# Minibinder design against a bS18 acetyltransferase

A tyrosine stands out at this site, set in a loop with a second tyrosine, two prolines and a neighbouring arginine. It belongs to the target, [ribosomal protein bS18]-alanine N-acetyltransferase from unclassified Gammaproteobacteria, which is paired here with a 66-residue minibinder. All structures and effects on binding come from computation, with nothing measured at the bench.

Target sequence: MRFIDLPFVMKNEKAAYSHPWSEGNFRTSLKANDSCQLLQLDGVTVGHGILSAGAGEAHVLNLCVHPDYQGQGLGKALLEHLIGEAKHRRARSLFLEVRASNHVAAALYAGLGFNEIGRRPGYYPLDGRRREDALVMGKELF

Starting binder: RTLERLLAQLSPEDRRIAAAGMARLAARPGVQVSSMDDLDDFFEGWSEEQLAQEIRRILRVARARQ

Folding the sequences together gives this model.
């Protein structure tokens, strides 16, 4: 991912999430040397993934597949690629957050070897002033 | 309130790094943070221990990346 990719990244991000990352968030990750990956089909950017790594730990900060391309295993393939990136960066542990209500995604992550290790109270917005907890899931890489 | 107090205990440099990291943590689910009041609102309901752990993690990661 490069700065010139951001218009396509933002289009996919806004289509996929009710509370999308800002363009500034993506710019910060690029400047911080996060692993910023594009998901492309036939030269078309249809998703992206952001991985931060340091101190023997890695975090999946953002994982997106455009809604029109969901349900085809692309999210799993993208996450598998980010797991490889975390190993390349010598992380021993990989973490992510998921909405407590998102049982489908949590089951997918469990199938990839992630385990629930905690909760972050009110991490995700819902509507109005309501918020939802995040499940914090972790995977050992070595 | 609790977050602001914990940040005030840090050196000016560490306070800046930790505050930026906490703002990035709040921004990950798409929540805009433009002030300390926004941070306090986002982290309302988090225990002092949870906040302290996140601050330490942010500082540890920041030091390792330098």
């Amino acid at each position: 991912m490069r700065f010139i990719d951001l218009p396509f990244v933002m289009k996919n991000e806004k289509a996929a999430y009710s509370h999308p990352w800002s363009e500034g968030n993506f710019r910060t990750s690029l400047k911080a040397n996060d692993s910023c990956q594009l998901l492309q089909l036939d030269g078309v950017t249809v998703g992206h993934g952001i991985l931060s790594a340091g101190a023997g730990e890695a975090h999946v900060l953002n994982l997106c597949v455009h809604p029109d391309y969901q349900g085809q295993g692309l999210g799993k393939a993208l996450l598998e690629h980010l797991i490889g990136e975390a190993k390349h960066r010598r992380a021993r542990s990989l973490f992510l957050e998921v909405r407590a209500s998102n049982h489908v995604a949590a089951a997918l992550y469990a199938g990839l070897g992630f385990n629930e290790i905690g909760r972050r109270p009110g991490y995700y917005p819902l509507d109005g002033r309501r918020r939802e907890d995040a499940l914090v899931m972790g995977k050992e890489l070595f | 309130r609790t977050l602001e107090r914990l940040l005030a205990q840090l050196s000016p440099e560490d306070r800046r790094i930790a505050a930026a990291g906490m703002a990035r943590l709040a921004a990950r689910p798409g929540v805009q943070v433009s002030s300390m009041d926004d941070l306090d609102d986002f982290f309302e309901g988090w225990s002092e221990e949870q906040l302290a752990q996140e601050i330490r993690r942010i500082l540890r990661v920041a030091r390792a990346r330098q």

That tyrosine is target Tyr123, and at the start binder Leu25, Arg28, Pro29 and Phe42 all touch it. Binder Val31, Trp46 and Gln50 rest elsewhere along the same loop, while binder Arg24, Arg28, Glu54 and Arg60 form salt bridges with the target. Each variant is made from, and compared with, the working design, meaning the best one so far.

## Variants

1. Leu25Phe with Ala64Ile ranks worse than the starting binder. Binder Leu25, in helix 2, rests against target Tyr123, and Ala64, in helix 4, grazes target Ala55. The variant cannot be placed reliably on the target. Either larger side chain might crowd the interface, but their effects cannot be separated.

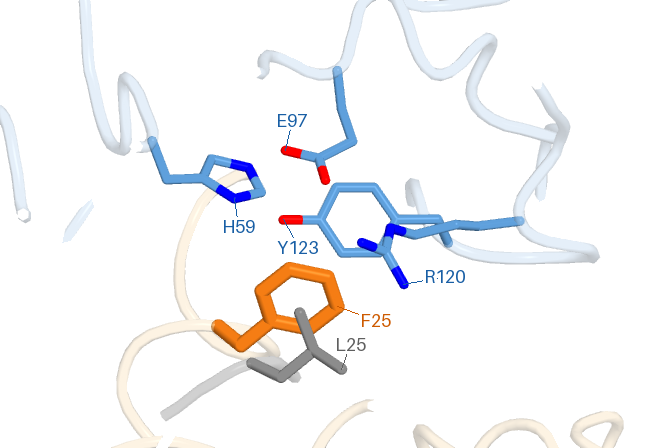
Leu25Phe is shown with the old side chain in gray, the new one in orange, and target His59, Glu97, Arg120 and Tyr123 in blue. Only one of the repeated predictions is pictured each time, with dashes for its possible hydrogen bonds; the discussion ignores those that don't recur across predictions.

2. Gln32Glu and Gly45Pro, both in binder loops, are together predicted to be helpful. Position 32 makes no lasting contact before or after. Gly45 only brushes target Pro121, whereas Pro45 sits against it, and neighbouring binder Trp46 now reaches target Tyr123. Proline plausibly adds nonpolar surface and stiffens the loop, though neither edit is tested alone. Both enter the working design.

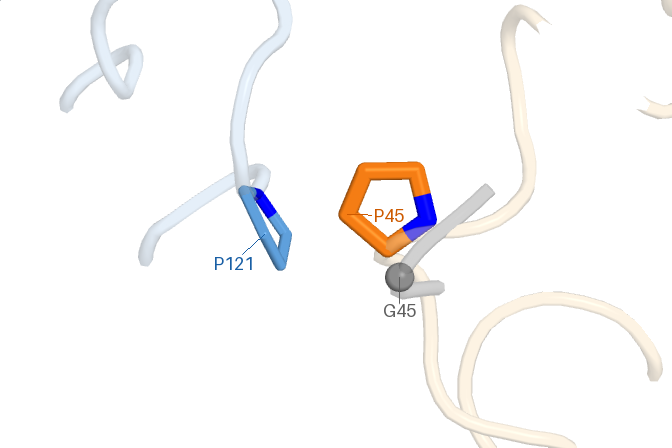
Gly45Pro is shown beside target Pro121.

3. Combining Arg28Val, Trp46Leu and Ala64Val ranks far worse. Binder Arg28, in helix 2, pairs with target Glu97, touches Leu61 and makes a backbone hydrogen bond to Trp21. Binder Trp46 covers target Arg120, Pro121 and Tyr123, while position 64 has little contact. No dependable pose emerges, and losing the charge and the large ring is a likely, unproven cause.

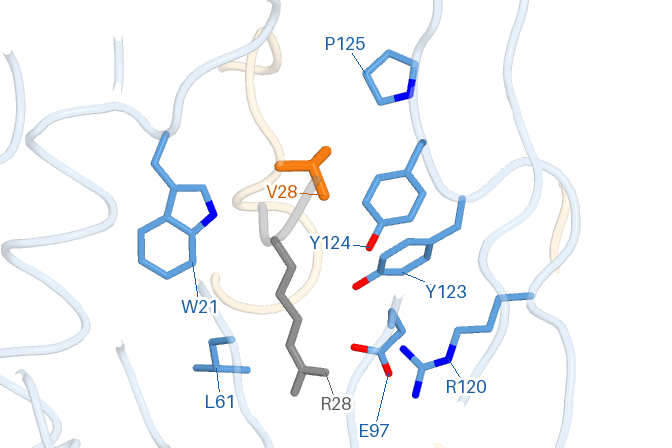
Arg28Val appears among target Trp21, Leu61, Glu97, Arg120 and Tyr123.

4. Ala27Gly, Arg28His and Phe42Val are jointly predicted to be very harmful. Binder Ala27, in helix 2, skims target Trp21 and Asn25, and Phe42, in helix 3, lies against target Tyr123 and Arg131. The new contacts are uncertain. Histidine probably cannot replace arginine's salt bridge, valine offers less surface than phenylalanine, and glycine may loosen the helix.

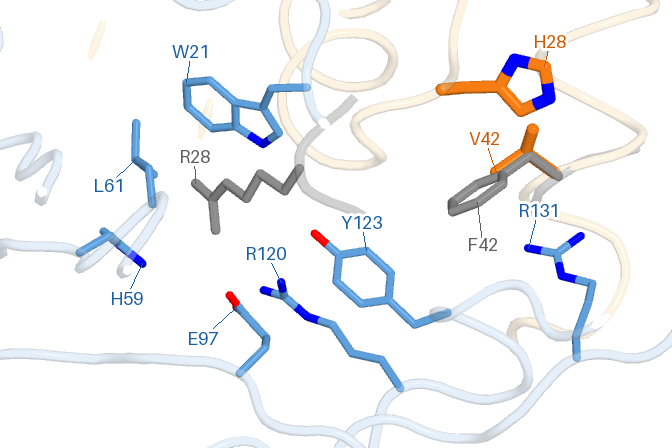
Arg28His and Phe42Val are laid onto the earlier design's pose, near target Trp21, Glu97, Tyr123 and Arg131.

5. On its own, Leu25Glu ranks worse. In the working design, Leu25 meets target Tyr123 through both packing and a backbone hydrogen bond. With glutamate, the binder finds no convincing position. An acid may be a poor substitute for leucine beside the aromatic ring, since covering a charge without a partner is costly.

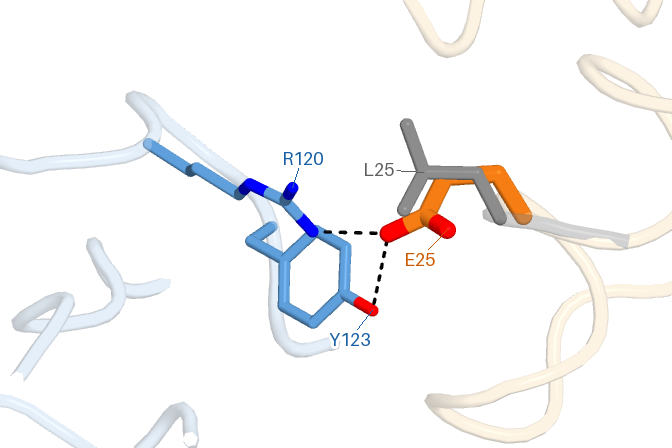
Leu25Glu is drawn with target Arg120 and Tyr123.

6. The helix 4 pair Glu54Asp and Arg57Trp is predicted to be harmful. Binder Asp54 keeps the salt bridge to target Arg120. Where binder Arg57 hardly reaches target Glu57 and His59, tryptophan lies against both and hydrogen-bonds to the glutamate. Binder Arg28 and Glu32 gain contacts too, so the contacts do not explain the decline.

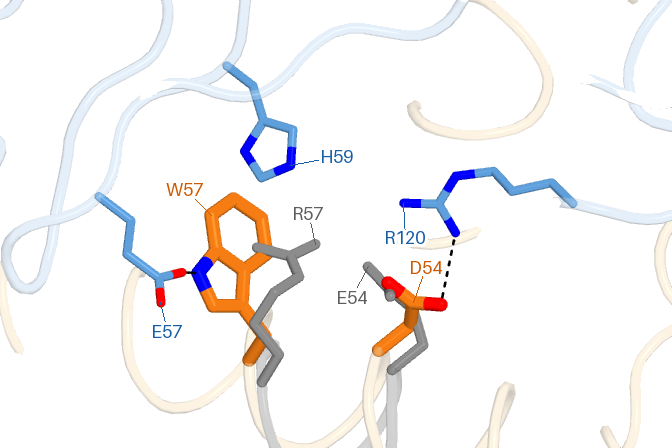
Arg57Trp and Glu54Asp are shown with target Glu57, His59 and Arg120.

7. With Phe42Leu and Ala64Met, the design ranks far worse. Binder Phe42 leans on target Tyr123 and Arg131 and makes a backbone hydrogen bond to the latter, while Ala64 just reaches target Ala55. The variant's placement is unreliable. Leucine may be unable to stand in for the flat ring, or methionine may be too long for its position.

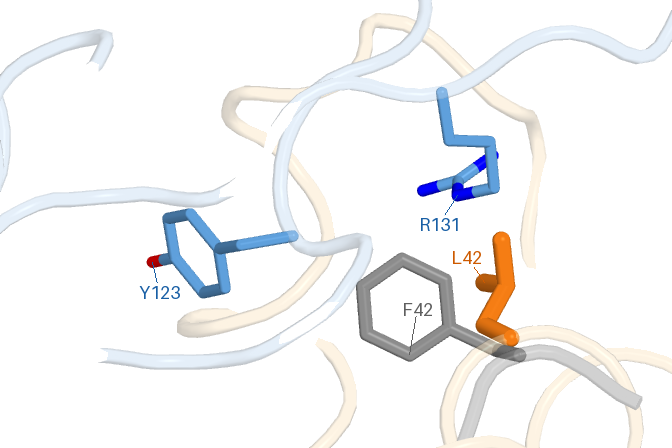
Phe42Leu appears next to target Tyr123 and Arg131.

8. Pro29Val ranks far better. Binder Pro29, in helix 2, contacts target Tyr123 and Tyr124, and valine extends that patch to Pro125. Binder Leu25 and Trp46 stop packing against target Tyr123, and Phe42 loses its hydrogen bond to target Arg131. Valine may fit the loop well enough to outweigh these losses, and it restores a backbone NH that could steady the helix. The edit joins the working design.

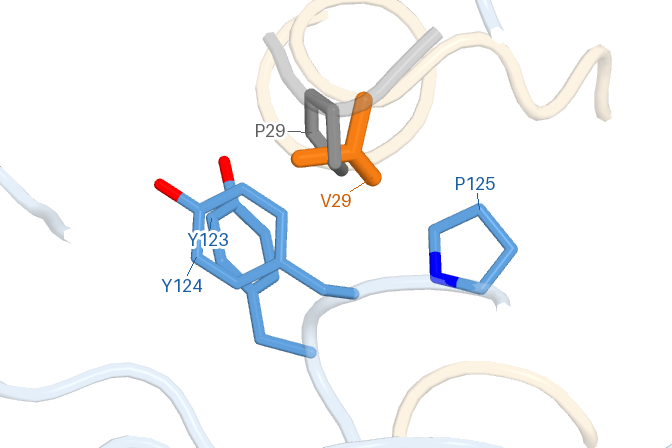
Pro29Val is drawn with target Tyr123, Tyr124 and Pro125.

9. Val31Ile is predicted to be harmless, ranking about level with the working design. This binder loop residue rests on target Pro125 in either form, so the extra carbon seems to add little. Val31 stays.

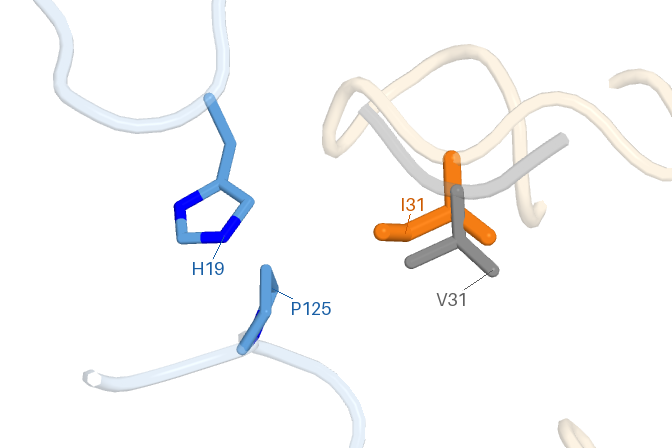
Val31Ile is shown near target His19 and Pro125.

10. Together, Ala23Arg, Glu44Ser and Gln50Met rank better. Binder positions 23, in helix 2, and 44, in a loop, have no persistent target contact either way. In helix 4, Gln50 hydrogen-bonds to the backbone of target Arg119 and touches Pro121. Methionine gives up that bond and lies along target Arg120 and Pro121, while binder Trp46 regains target Tyr123. A flexible nonpolar chain may suit this surface, although its contribution is not isolated. All three edits are carried forward.

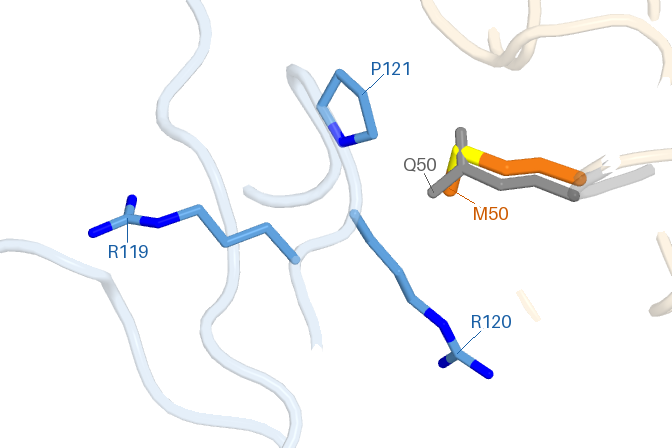
Gln50Met appears with target Arg119, Arg120 and Pro121.

11. Ala27Thr plus Met50Tyr is predicted to be harmful. Binder position 27 hydrogen-bonds to target Asn25 before and after. Tyr50 keeps target Arg120 but loses Pro121, perhaps because a rigid ring follows the surface less well than methionine. The decline comes despite binder Arg24 pairing with target Asp34 and binder Arg28 settling against target Trp21.

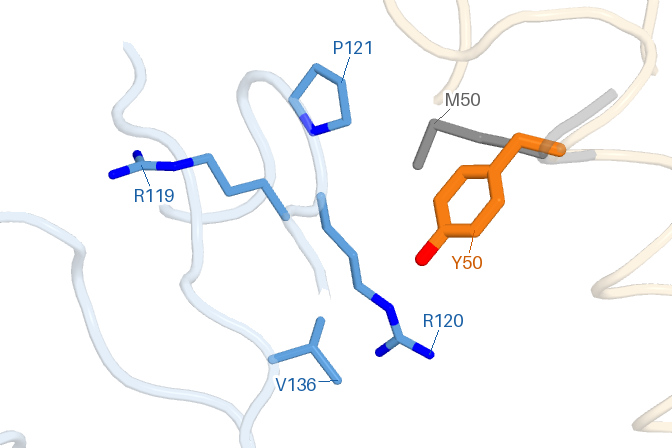
Met50Tyr is drawn among target Arg119, Arg120, Pro121 and Val136.

12. The variant carrying Arg57Phe and Arg60Ile ranks worse. In binder helix 4, Phe57 makes fuller contact with target Glu57 than arginine does. However, binder Arg60's salt bridge to that glutamate disappears, and Ile60 merely grazes target Ala55. Leaving the acid with nonpolar neighbours and no charged partner may account for the result.

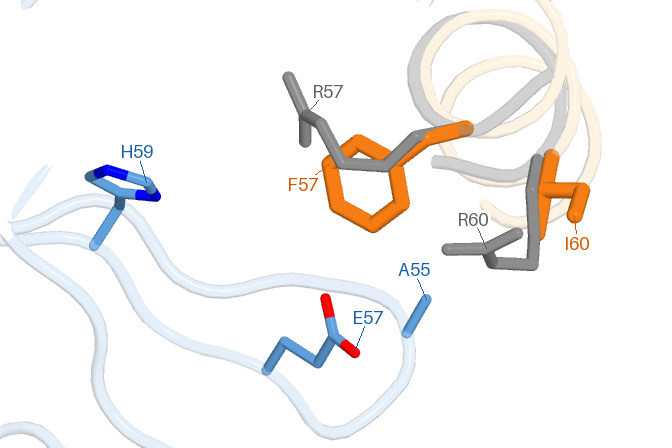
Arg57Phe and Arg60Ile are shown with target Ala55, Glu57 and His59.

13. Leu25Lys is predicted to be harmful. The lysine retains the backbone hydrogen bond to target Tyr123, packs against that residue and pairs with target Glu97. It also brings a positive charge close to target Arg120, which loses contact with binder Met50. Repulsion and the cost of partly burying a charge may outweigh the new salt bridge.

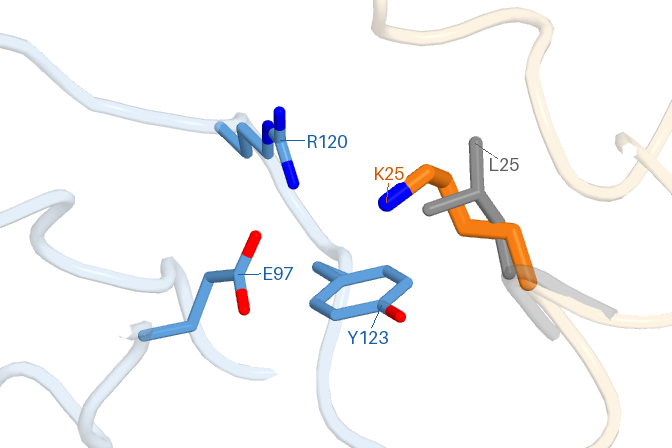
Leu25Lys appears beside target Glu97, Arg120 and Tyr123.

14. Phe42Val, Pro45Leu and Arg65Phe rank far worse as a set. Binder Val42 loses phenylalanine's contact with target Tyr123 and only skims Gly122 and Arg131. Binder Leu45 still meets target Pro121, and position 65, in helix 4, remains marginal. Binder Leu25 and Phe43 pick up target Tyr123, while binder Ala64 no longer rests on target Ala55. The missing ring at 42 is a plausible cause, but the other edits may share the blame.

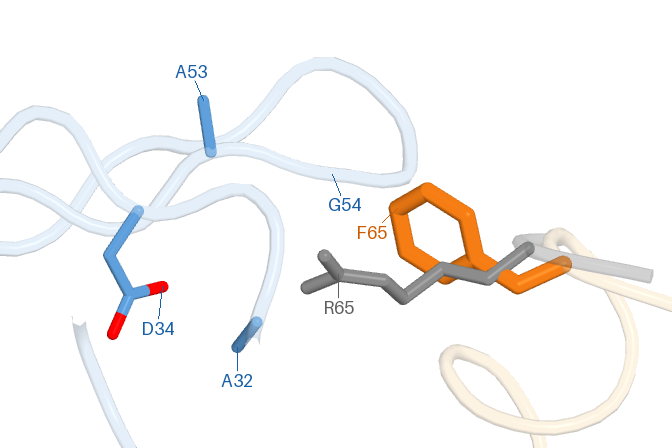
Arg65Phe is drawn with target Ala32, Asp34, Ala53 and Gly54.

15. Pairing Val29Ile with Pro45Leu is predicted to be very harmful. Both positions keep their target partners: Tyr123, Tyr124 and Pro125 for residue 29, and Pro121 for residue 45. Elsewhere, binder Trp46 loses target Tyr123 and binder Met50 loses target Arg120. Added bulk at 29 or a looser loop at 45 could be shifting these side chains.

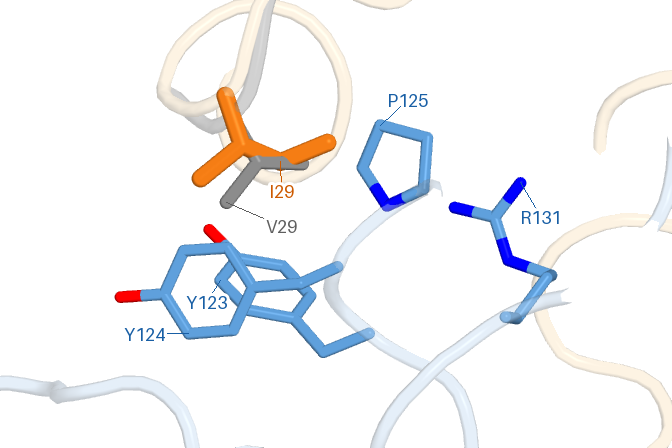
Val29Ile is shown with target Tyr123, Tyr124, Pro125 and Arg131.

16. Leu25Phe together with Phe42Leu ranks far worse. Both original binder residues engage target Tyr123, Leu25 by a backbone hydrogen bond and Phe42 by packing. The variant yields no trustworthy arrangement to inspect. Each edit also appears in an earlier variant that ranks lower, but neither is tested alone.

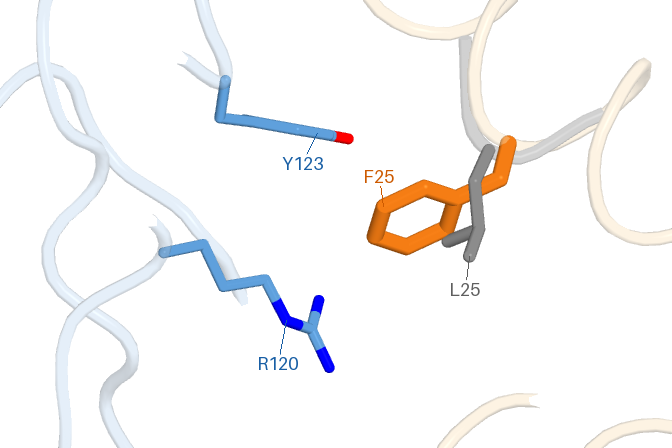
Leu25Phe appears near target Arg120 and Tyr123.

17. The single edit Trp46Tyr is predicted to be very harmful. From its binder loop, tryptophan spans target Arg120, Pro121 and Tyr123 and hydrogen-bonds to the Pro121 backbone. Tyrosine keeps the first two packing partners but loses Tyr123 and the hydrogen bond, and binder Met50 slips off target Arg120. The indole's size and NH group therefore seem to matter beyond its being aromatic.

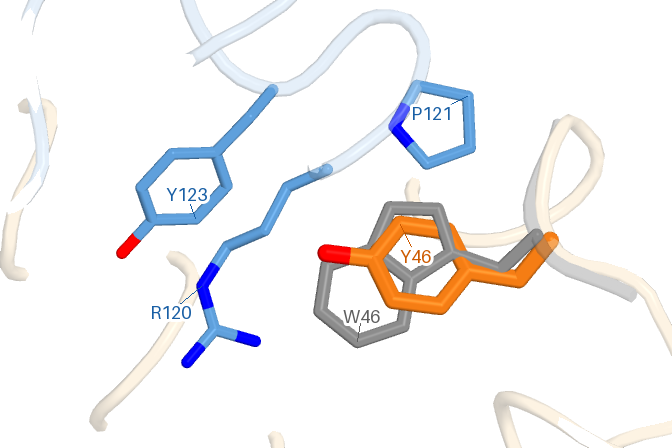
Trp46Tyr is drawn with target Arg120, Pro121 and Tyr123.

18. Leu25Trp with Phe42Lys ranks far worse. Binder Trp25 keeps the backbone hydrogen bond and spreads over target His59, Glu97, Arg120 and Tyr123. Binder Lys42 trades ring packing for hydrogen bonds to target Tyr123 and Arg131, and binder Asp41 pairs with that arginine. Meanwhile, target Arg120 loses both binder Met50 and its salt bridge with binder Glu54. The new contacts may displace more valuable ones.

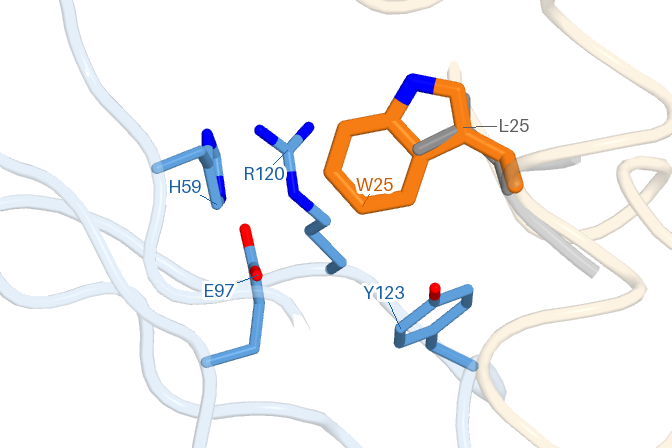
Leu25Trp is shown among target His59, Glu97, Arg120 and Tyr123.

## Final design

The best design is variant 10, which ranks far better than the start and has a confidently predicted interface. It carries Ala23Arg, Pro29Val, Gln32Glu, Glu44Ser, Gly45Pro and Gln50Met.

Final sequence: RTLERLLAQLSPEDRRIAAAGMRRLAARVGVEVSSMDDLDDFFSPWSEEMLAQEIRRILRVARARQ

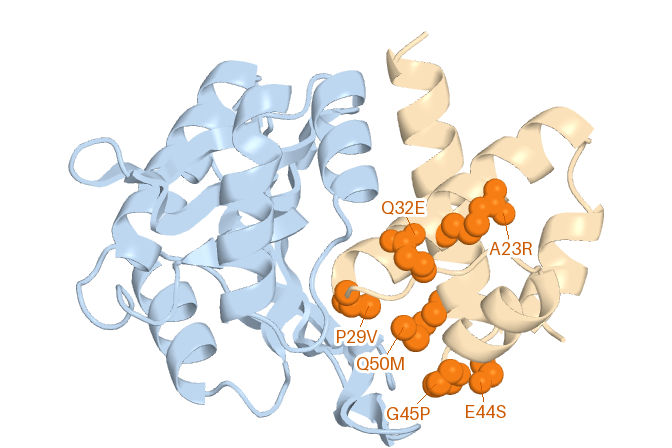
The whole final complex shows the target in pale blue and the binder in pale orange, with side chains that differ from the start as orange spheres.

## What the target wants

The predictions favor closely fitted, mostly nonpolar cover for the target loop from Arg120 to Pro125. The clearest evidence, from single edits, supports valine at binder position 29 and tryptophan at 46, where even tyrosine falls far short. Phenylalanine at 42 also looks important, since every variant replacing it ranks far worse, though always with other edits present. Binder Pro45 and Met50 meet target Pro121 and arrive in favorable combinations, and position 31 accepts valine or isoleucine.

Around this patch, the favored designs keep three salt bridges: binder Arg28 to target Glu97, binder Glu54 to target Arg120, and binder Arg60 to target Glu57. None of these binder residues is tested in isolation.

The predictions argue against either charge at binder position 25, where leucine remains preferred. More tentatively, they disfavor aromatic residues at 25, 50 and 57, leucine at 45 and larger side chains at 64. Extra contacts alone are a poor guide, as several variants gain them and still rank worse.